A nanobody against the protease Prp: mutations at the interface, one candidate at a time

The target is the ribosomal-processing cysteine protease Prp from Lapidilactobacillus, with the sequence: MIQVVLHHEGDLTTPIDGYRIYGHANYAEKGQDIVCAAVSVLSVTITDELEAPIIESHSDNTLGVTQFKDCPENRVLINALEHGLRSIQRDYGGFIAVNDATGGW
The starting nanobody, numbered sequentially along its chain, is: QVQLVESGGGLVQPGGSLRLSCAASGSTSSVRRNGWYRQAPGKQRELVAHISSSGRTNYADSVKGRFTISRDNAKNTVYLQMNSLKPEDTAVYYCNEVSFVLGLSSYHVPGATISWGQGTQVTVSS

In silico complex, binder last:
């Protein structure tokens, strides 16, 4: 199952200020897993376009961003990321879990 | 395994110009993000400029209008053109590359790996 943690600056009504995405969907065989493909393209594309992100360097299947500039362009990108991930979870809920966190990771 | 080598640093007078280069070698992802950072003595490393895989650029407020980041994908080289240099631009300049691994060839969520150059000194003084 793909695990998504959307981190909020304060309570759950505040903007997302970071995220981690890790694991694997186990939806289909390697090269045929449409759930992993959807998450990969969405998350990489959004992360690549962020202004001033702090991207975590991992040797495993983890994509993490712990900070990025508070600006309108990033807010739009993060809203699109959240909307896309929650839409994938709605259709593939056995293969991806989207969770919200506050405080420490 | 991406290796980055900076060049083009040196001593320059205020108002002068320098062009830094960052040559990449080794395995290079087609989805990669490049940046220039700097660190003055006794200060934290700070972002100067970055360029996304699509070519979209962003700059720190302190360098906007004076510095330009660019990338030549055919040469695997990233540049920082620095104009109207000031003494406060004095620092060691580092380039980096964030390489994304898409999960399309595996059933994993993608990872990101970060490679750094060793740095090049820029000194702006009269």
């Amino acid at each position: 199952m793909i695990q998504v943690v959307l981190h909020h600056e304060g309570d759950l009504t505040t903007p997302i200020d970071g995220y981690r995405i890790y694991g694997h969907a186990n939806y289909a065989e390697k090269g045929q897993d449409i759930v992993c493909a959807a998450v990969s393209v969405l998350s990489v594309t959004i992360t690549d376009e962020l202004e001033a992100p702090i991207i975590e360097s991992h040797s495993d299947n983890t994509l993490g961003v712990t900070q990025f500039k508070d600006c309108p362009e990033n807010r739009v990108l993060i809203n699109a990321l959240e909307h896309g991930l929650r839409s994938i979870q709605r259709d593939y809920g056995g293969f991806i879990a989207v969770n919200d966190a506050t405080g420490g990771w | 395994q991406v290796q980055l080598v900076e060049s083009g640093g040196g001593l320059v007078q205020p108002g002068g110009s320098l062009r830094l280069s960052c040559a990449a070698s080794g395995s290079t992802s087609s989805v990669r993000r490049n940046g220039w950072y700097r660190q003055a003595p006794g200060k934290q490393r700070e972002l100067v400029a970055h360029i996304s895989s699509s070519g979209r650029t962003n700059y720190a407020d302190s360098v906007k209008g004076r510095f330009t980041i660019s990338r030549d994908n055919a040469k695997n080289t990233v540049y920082l053109q620095m104009n109207s240099l000031k003494p406060e631009d004095t620092a060691v300049y580092y380039c980096n590359e964030v390489s994304f691994v898409l999960g399309l060839s595996s059933y994993h969520v993608p990872g990101a790996t970060i490679s750094w150059g060793q740095g090049t000194q820029v000194t702006v003084s009269s």
The complexes and the binding outcomes described here were all computed from predicted interfaces; nothing was measured in the laboratory.

1. The first candidate carried Ile114→Phe, near the end of the nanobody's third CDR loop (CDR3). In the starting design, the parent here, Ile114 rested its side chain against the target's Ser57, while its backbone hydrogen-bonded to that same serine. Phenylalanine kept the greasy character but was bulkier and aromatic. The candidate was a far poorer predicted binder than the parent, which stayed in place. The model no longer placed the nanobody on this site with any confidence, so there were no new contacts to read. A likely reason is size: the larger ring may not have fitted where isoleucine had sat.

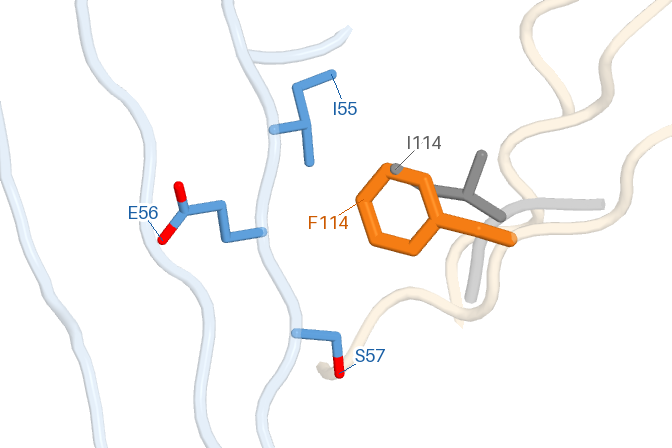
Close-up of Ile114→Phe with the target's Ile55, Glu56 and Ser57; the old side chain is gray, the new one orange and the target blue. Here and below, any dashes link polar atoms that lie close in one sampled model; a bond that most other predictions lack is treated as absent in the text.

2. Next came Pro110→Ile, also in CDR3. Pro110 lay against the target's Ser40 and Val44. Isoleucine offered a larger, more flexible hydrophobic side chain in exchange for proline's rigid ring. As a predicted binder the candidate was about equal to the parent, and the starting design was kept. Ile110 reached Ile21, Ser43, Val44 and Leu63 on the target. Around it, the nanobody's Val109 gained contact with Cys36 and Val39 but left Ile21, Phe100 lost Leu63, and the backbone of Ala112 exchanged its bond with His58 for one with Ser57. The wider greasy contact was probably offset by these losses nearby.

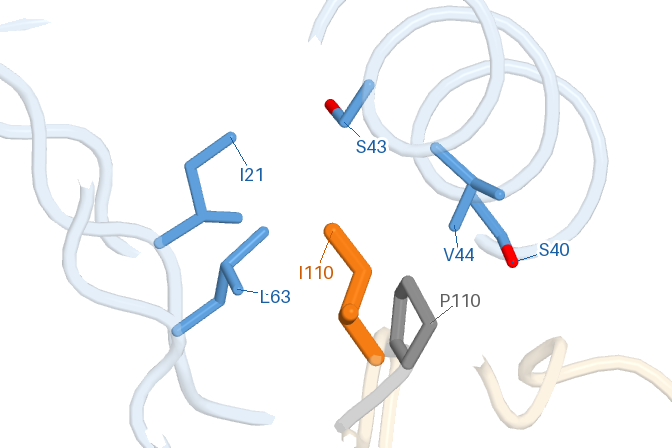
Close-up of Pro110→Ile with the target's Ile21, Ser40, Ser43, Val44 and Leu63.

3. The third candidate was Phe100→Tyr, which added a single hydroxyl to an aromatic ring in CDR3. Phe100 was buried among the target's Val44, Thr47, Asp48, Ile55 and Leu63, a mostly hydrophobic pocket with a polar edge. The result was a predicted binder roughly on a par with the parent, so the mutation was not carried forward. Tyr100 still packed against Val44, Thr47, Asp48 and Leu63, though no longer against Ile55, and the nanobody's Leu104 picked up Val41. The pocket seemed to tolerate the hydroxyl, presumably because the aromatic ring was still there to fill it.

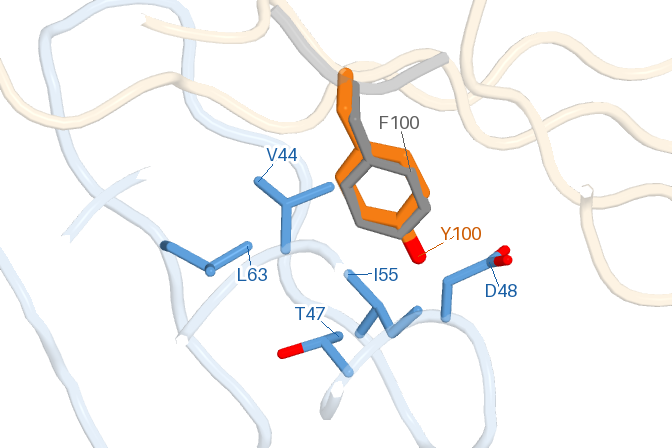
Close-up of Phe100→Tyr with the target's Val44, Thr47, Asp48, Ile55 and Leu63.

4. Then we had Val109→Thr, again in CDR3. Val109 packed against the target's Ile2, Ile21 and Tyr22, and its backbone was paired with the backbone of Gly23. Threonine is close to valine in size and shape, but puts a hydroxyl where valine has a methyl. This candidate was a better predicted binder than the parent, and became the new parent. Thr109 held on to all of the earlier contacts. Its side chain added hydrogen bonds to the backbones of Gly23 and Asn61, and its own backbone bonded to Asn61 as well. The neighboring Pro110 also gained packing and a backbone hydrogen bond with Leu63. The likely benefit was added polarity at no cost in packing.

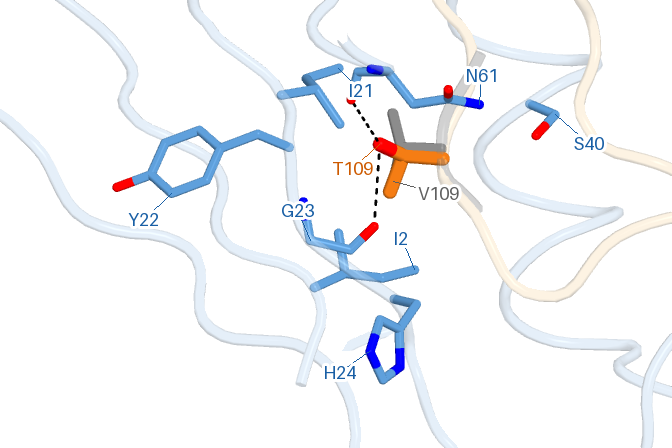
Close-up of Val109→Thr with the target's Ile2, Ile21, Tyr22, Gly23, His24, Ser40 and Asn61.

5. With Thr109 in place, the next candidate was Gly111→Ser in CDR3. Gly111 has no side chain, and it made only light contact with the target's Asn61, Thr62 and Leu63. Serine added a small polar group. The candidate and the parent were much the same as predicted binders, and the parent was retained. Ser111 brushed against those same residues and also His58 and Asp60, but formed no firm contact. A small side chain was evidently accommodated here, yet it found nothing substantial to hold.

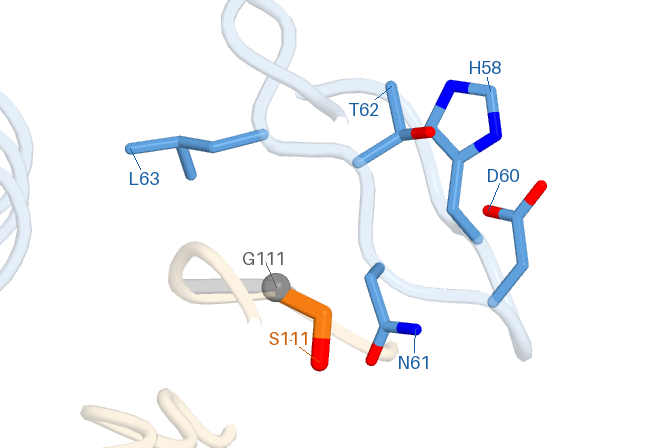
Close-up of Gly111→Ser with the target's His58, Asp60, Asn61, Thr62 and Leu63.

6. Two mutations came together in the second CDR loop (CDR2): Ser53→Lys + Asn58→Ser. Ser53 hydrogen-bonded to the target's Asp48 through both its backbone and its side chain, while Asn58 packed against Glu51. With acidic residues so close, a lysine might look attractive. The pair made a far poorer predicted binder, and the parent stood. Lys53 kept only the backbone bond to Asp48, and Ser58 exchanged packing for a hydrogen bond to Glu51. Yet the nanobody's Arg33 and Arg56 gained salt bridges with Asp48 and Glu51. The contacts do not explain so large a drop, and the two mutations cannot be separated.

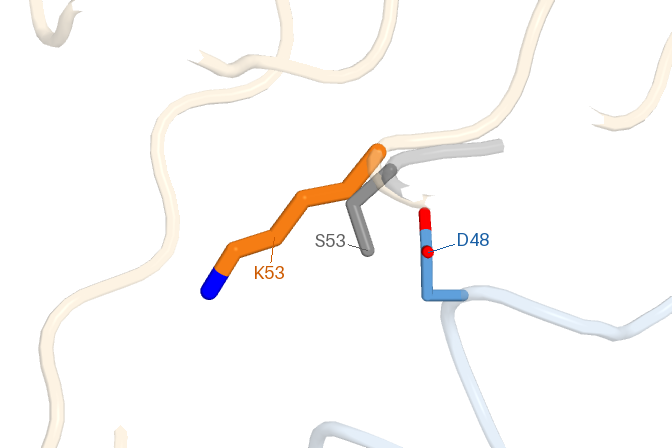
Close-up of Ser53→Lys with the target's Asp48.

7. The talk now returns to position 100, this time with Phe100→Ile. In the parent, Phe100 still filled the pocket formed by the target's Val44, Thr47, Asp48, Ile55 and Leu63. Isoleucine is hydrophobic too, but smaller, and it has no ring. The candidate was a far poorer predicted binder, so Phe100 remained. No trustworthy placement of the nanobody came out of the model, and the new side chain's contacts could not be judged. Since tyrosine had been tolerated here, the likely problem was the loss of the flat aromatic ring rather than a loss of greasiness.

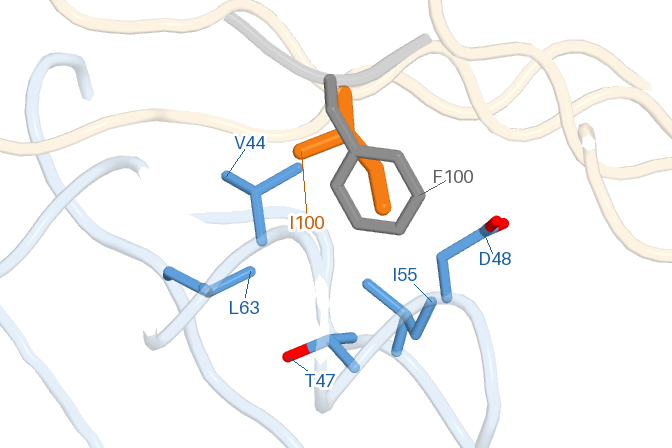
Close-up of Phe100→Ile with the target's Val44, Thr47, Asp48, Ile55 and Leu63.

8. One residue along was Val101→Tyr. Val101 had no steady contact with the target, so this CDR3 position was open to a longer side chain. The candidate was a better predicted binder than the parent, and Tyr101 was carried forward with Thr109. The new contacts were modest: Tyr101 only grazed the target's Val44 and Asp60. A large aromatic side chain could plausibly cover more of the surface than valine did, but contacts this light explain only part of the gain.

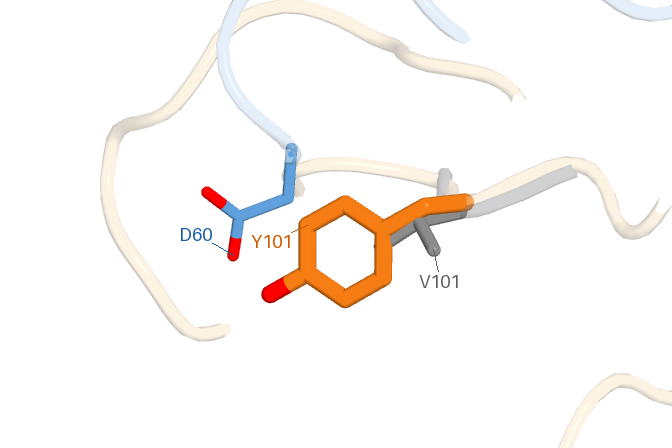
Close-up of Val101→Tyr with the target's Asp60.

9. Back in CDR2, the next candidate was Ser52→Asp. Ser52 was a small neutral residue packed against the target's Asp48, with Glu49 close by. Aspartate is only a little larger, but it is negatively charged. It proved a poorer predicted binder, and Ser52 was kept. Asp52 sat near both Asp48 and Glu49, and the neighboring Ser54 lost its hydrogen bond to Glu49. Repulsion between negative charges is the probable cause.

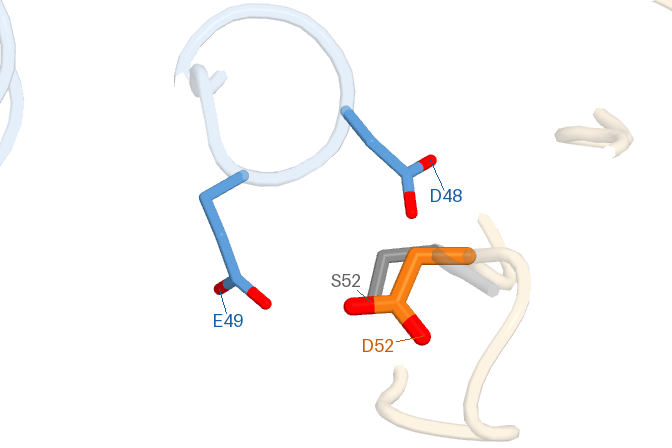
Close-up of Ser52→Asp with the target's Asp48 and Glu49.

10. His50→Trp followed, also in CDR2. The side chain of His50 hydrogen-bonded to the backbone of the target's Ala52. Tryptophan brought a much larger aromatic surface. The outcome was a poorer predicted binder, and the parent kept its histidine. Trp50 packed against Glu51, but the bond to Ala52 was gone, and the framework residue Leu47 lost its own packing on Ala52. The extra bulk probably did not make up for the contacts given up around Ala52.

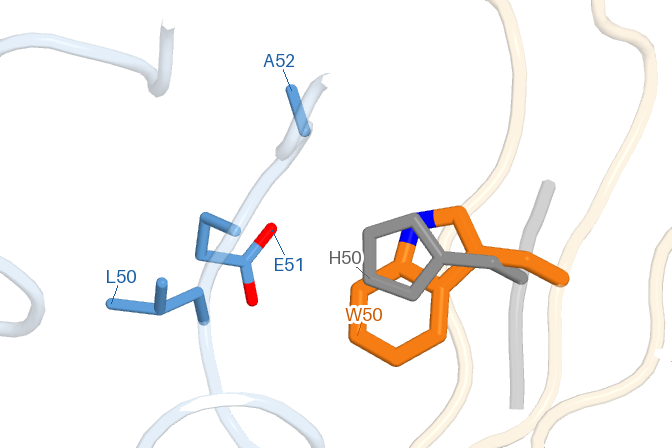
Close-up of His50→Trp with the target's Leu50, Glu51 and Ala52.

11. Asn58→Asp changed the end of CDR2 by almost nothing except charge. Asn58 packed against the target's Glu51, and aspartate has nearly the same size and shape. Even so, this was a poorer predicted binder, and the parent was unchanged. Asp58 still packed against Glu51, now with like charges close together, and His50 lost its hydrogen bond to the backbone of Ala52. With size held nearly constant, charge repulsion is the natural inference.

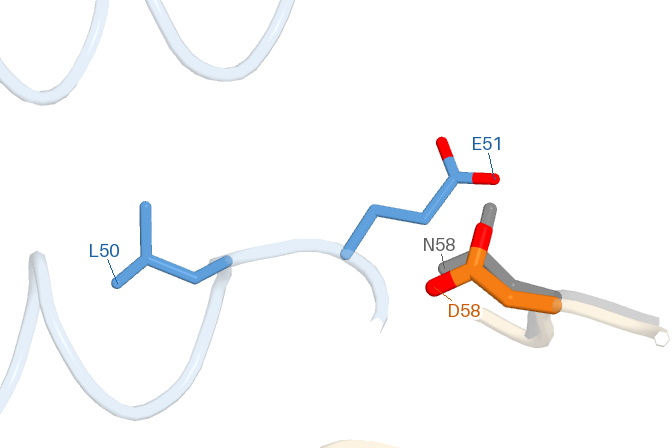
Close-up of Asn58→Asp with the target's Leu50 and Glu51.

12. The next candidate paired two CDR3 mutations, Ser106→Lys + Gly111→Asp. Ser106 lightly touched the target's Lys30, and Gly111 did the same with Thr62 and Leu63. Together they gave a poorer predicted binder, and neither was retained. Lys106 still met Lys30 only in passing, while Asp111 packed against Asn61. Elsewhere, Tyr107 lost its packing on Glu29, His108 its hydrogen bond to His24, and Pro110 its backbone bond to Leu63. The loop's existing contacts were apparently disturbed, but which mutation was responsible cannot be told.

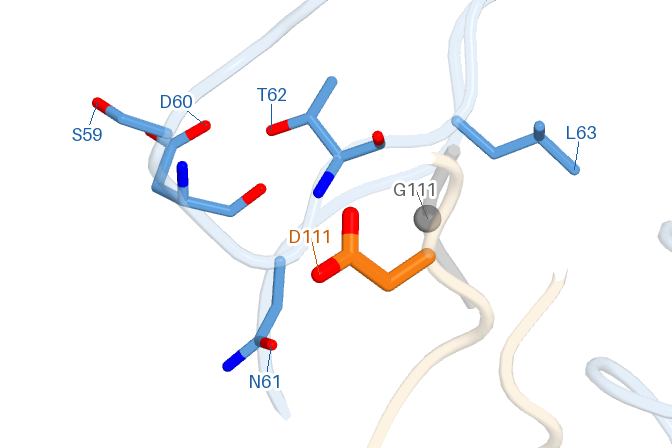
Close-up of Gly111→Asp with the target's Ser59, Asp60, Asn61, Thr62 and Leu63.

13. Position 100 came up once more in Phe100→Leu + Thr113→Pro. Phe100 occupied the same pocket as before, and Thr113, further along CDR3, lightly touched the target's Ser57 and His58. The pair was a far poorer predicted binder, and the parent held. The model gave no reliable placement, so neither new side chain could be assessed. Losing the aromatic ring would fit with the isoleucine result, but proline also restricts the backbone, and the two effects cannot be separated.

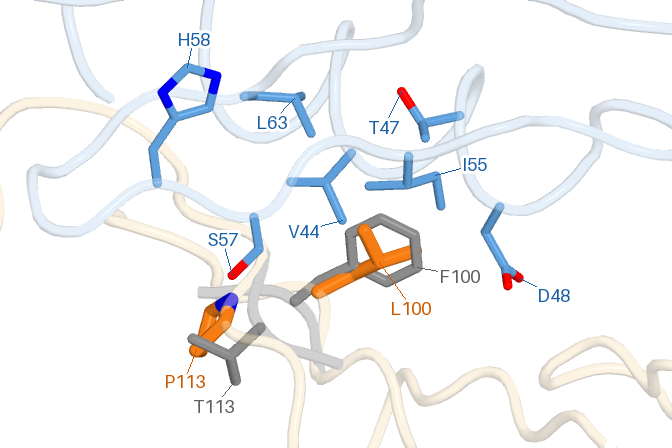
Close-up of Phe100→Leu + Thr113→Pro with the target's Val44, Thr47, Asp48, Ile55, Ser57, His58 and Leu63.

14. Tyr101→Phe then tested the newer tyrosine by removing only its hydroxyl. Tyr101 had been skimming the target's Val44 and Asp60. As predicted binders, candidate and parent were nearly indistinguishable, and Tyr101 stayed. Phe101 packed against Asn61 instead. The hydroxyl therefore seems dispensable, and the aromatic ring is the more likely source of whatever this position contributes.

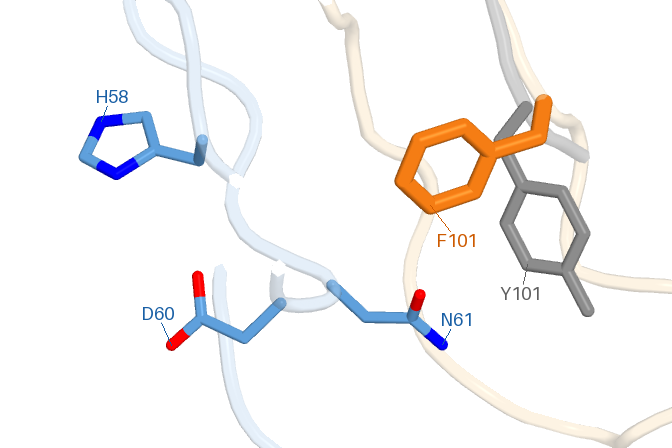
Close-up of Tyr101→Phe with the target's His58, Asp60 and Asn61.

15. Two CDR2 mutations arrived together: Arg56→His + Asn58→Tyr. Arg56 formed a salt bridge with the target's Glu49 and hydrogen-bonded to its backbone, while Asn58 packed against Glu51. The exchange gave up a full positive charge and brought in two aromatic side chains. The candidate was a better predicted binder, and both mutations passed into the new parent. His56 hydrogen-bonded to Glu49 and packed against it. Tyr58 covered Glu51, Ala52 and Lys69, and Ser52 gained a hydrogen bond to Glu49. Broader aromatic packing may have outweighed the lost salt bridge, though the contribution of each mutation remains unknown.

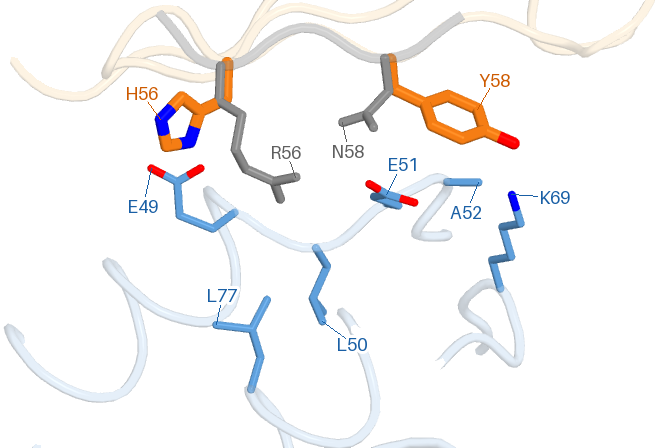
Close-up of Arg56→His + Asn58→Tyr with the target's Glu49, Leu50, Glu51, Ala52, Lys69 and Leu77.

16. At the start of CDR3 came Val98→Trp. Val98 packed against the target's Ile55, one small hydrophobic side chain against another. Tryptophan was far larger. The candidate was a poorer predicted binder, and Val98 was kept. Trp98 did reach further, touching Ile55, Glu56 and Ser57. But Thr109 lost its packing on Gly23, and the backbone bonds from Pro110 to Leu63 and from Ala112 to His58 disappeared. The bulk probably shifted the rest of the loop, costing more than it added.

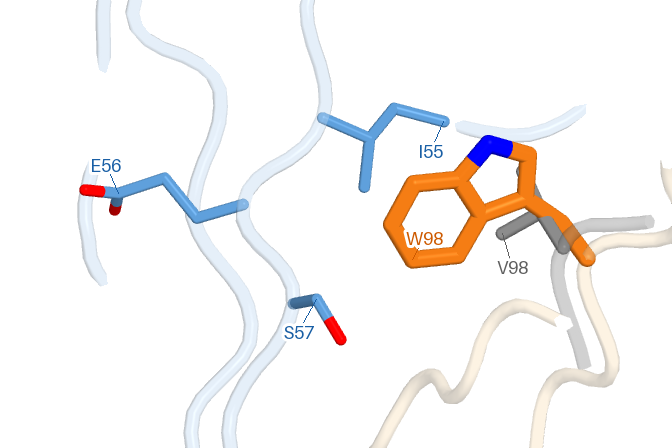
Close-up of Val98→Trp with the target's Ile55, Glu56 and Ser57.

17. Finally, Ser52→Lys put a positive charge where aspartate had earlier put a negative one. Ser52 now packed against the target's Asp48 and hydrogen-bonded to Glu49. The lysine candidate was a poorer predicted binder, and the parent was left as it was. Lys52 packed against Glu49, hydrogen-bonded to its backbone and formed a salt bridge with Glu51, while Arg33 gained one with Asp48. On paper those contacts look favorable, so they do not explain the decline.

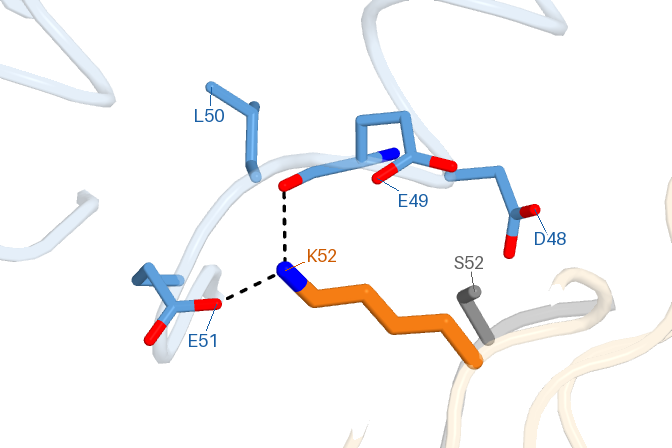
Close-up of Ser52→Lys with the target's Asp48, Glu49, Leu50 and Glu51.

The overall best was therefore the parent that emerged from the fifteenth candidate, with Val109→Thr, Val101→Tyr, Arg56→His and Asn58→Tyr. It was a far better predicted binder than the starting design, and its sequence is: QVQLVESGGGLVQPGGSLRLSCAASGSTSSVRRNGWYRQAPGKQRELVAHISSSGHTYYADSVKGRFTISRDNAKNTVYLQMNSLKPEDTAVYYCNEVSFYLGLSSYHTPGATISWGQGTQVTVSS

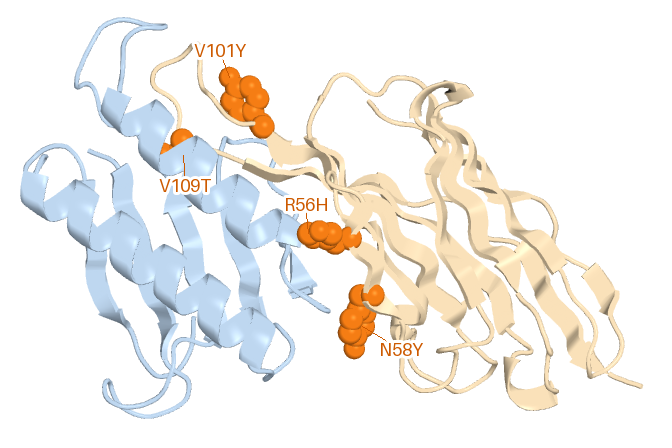
The whole final complex, with the target in pale blue, the nanobody in pale orange and the side chains that differ from the start as orange spheres.

What, then, does this target want from a binder? The predictions favored an aromatic side chain at position 100, in the pocket lined by Val44, Thr47, Asp48, Ile55 and Leu63: phenylalanine and tyrosine served about equally, isoleucine failed badly, and leucine did too, though alongside a proline mutation. Position 101 also favored an aromatic residue, with or without the hydroxyl. At 109, threonine suited a spot that offers both greasy packing and backbone hydrogen bonds. Positions 98 and 114 favored their modest aliphatic residues, valine and isoleucine, over the larger aromatics tried.

In CDR2, facing Asp48, Glu49 and Glu51, the predictions favored a small neutral serine at 52, histidine at 50, and the pairing of His56 with Tyr58, whose separate shares are unresolved. Added negative charge is best avoided at 52 and 58. Added positive charge is no sure remedy: lysine did poorly at 52, and also at 53, where a second mutation came with it. Lastly, extra contacts gained by a bulky side chain counted for little when neighboring residues lost theirs.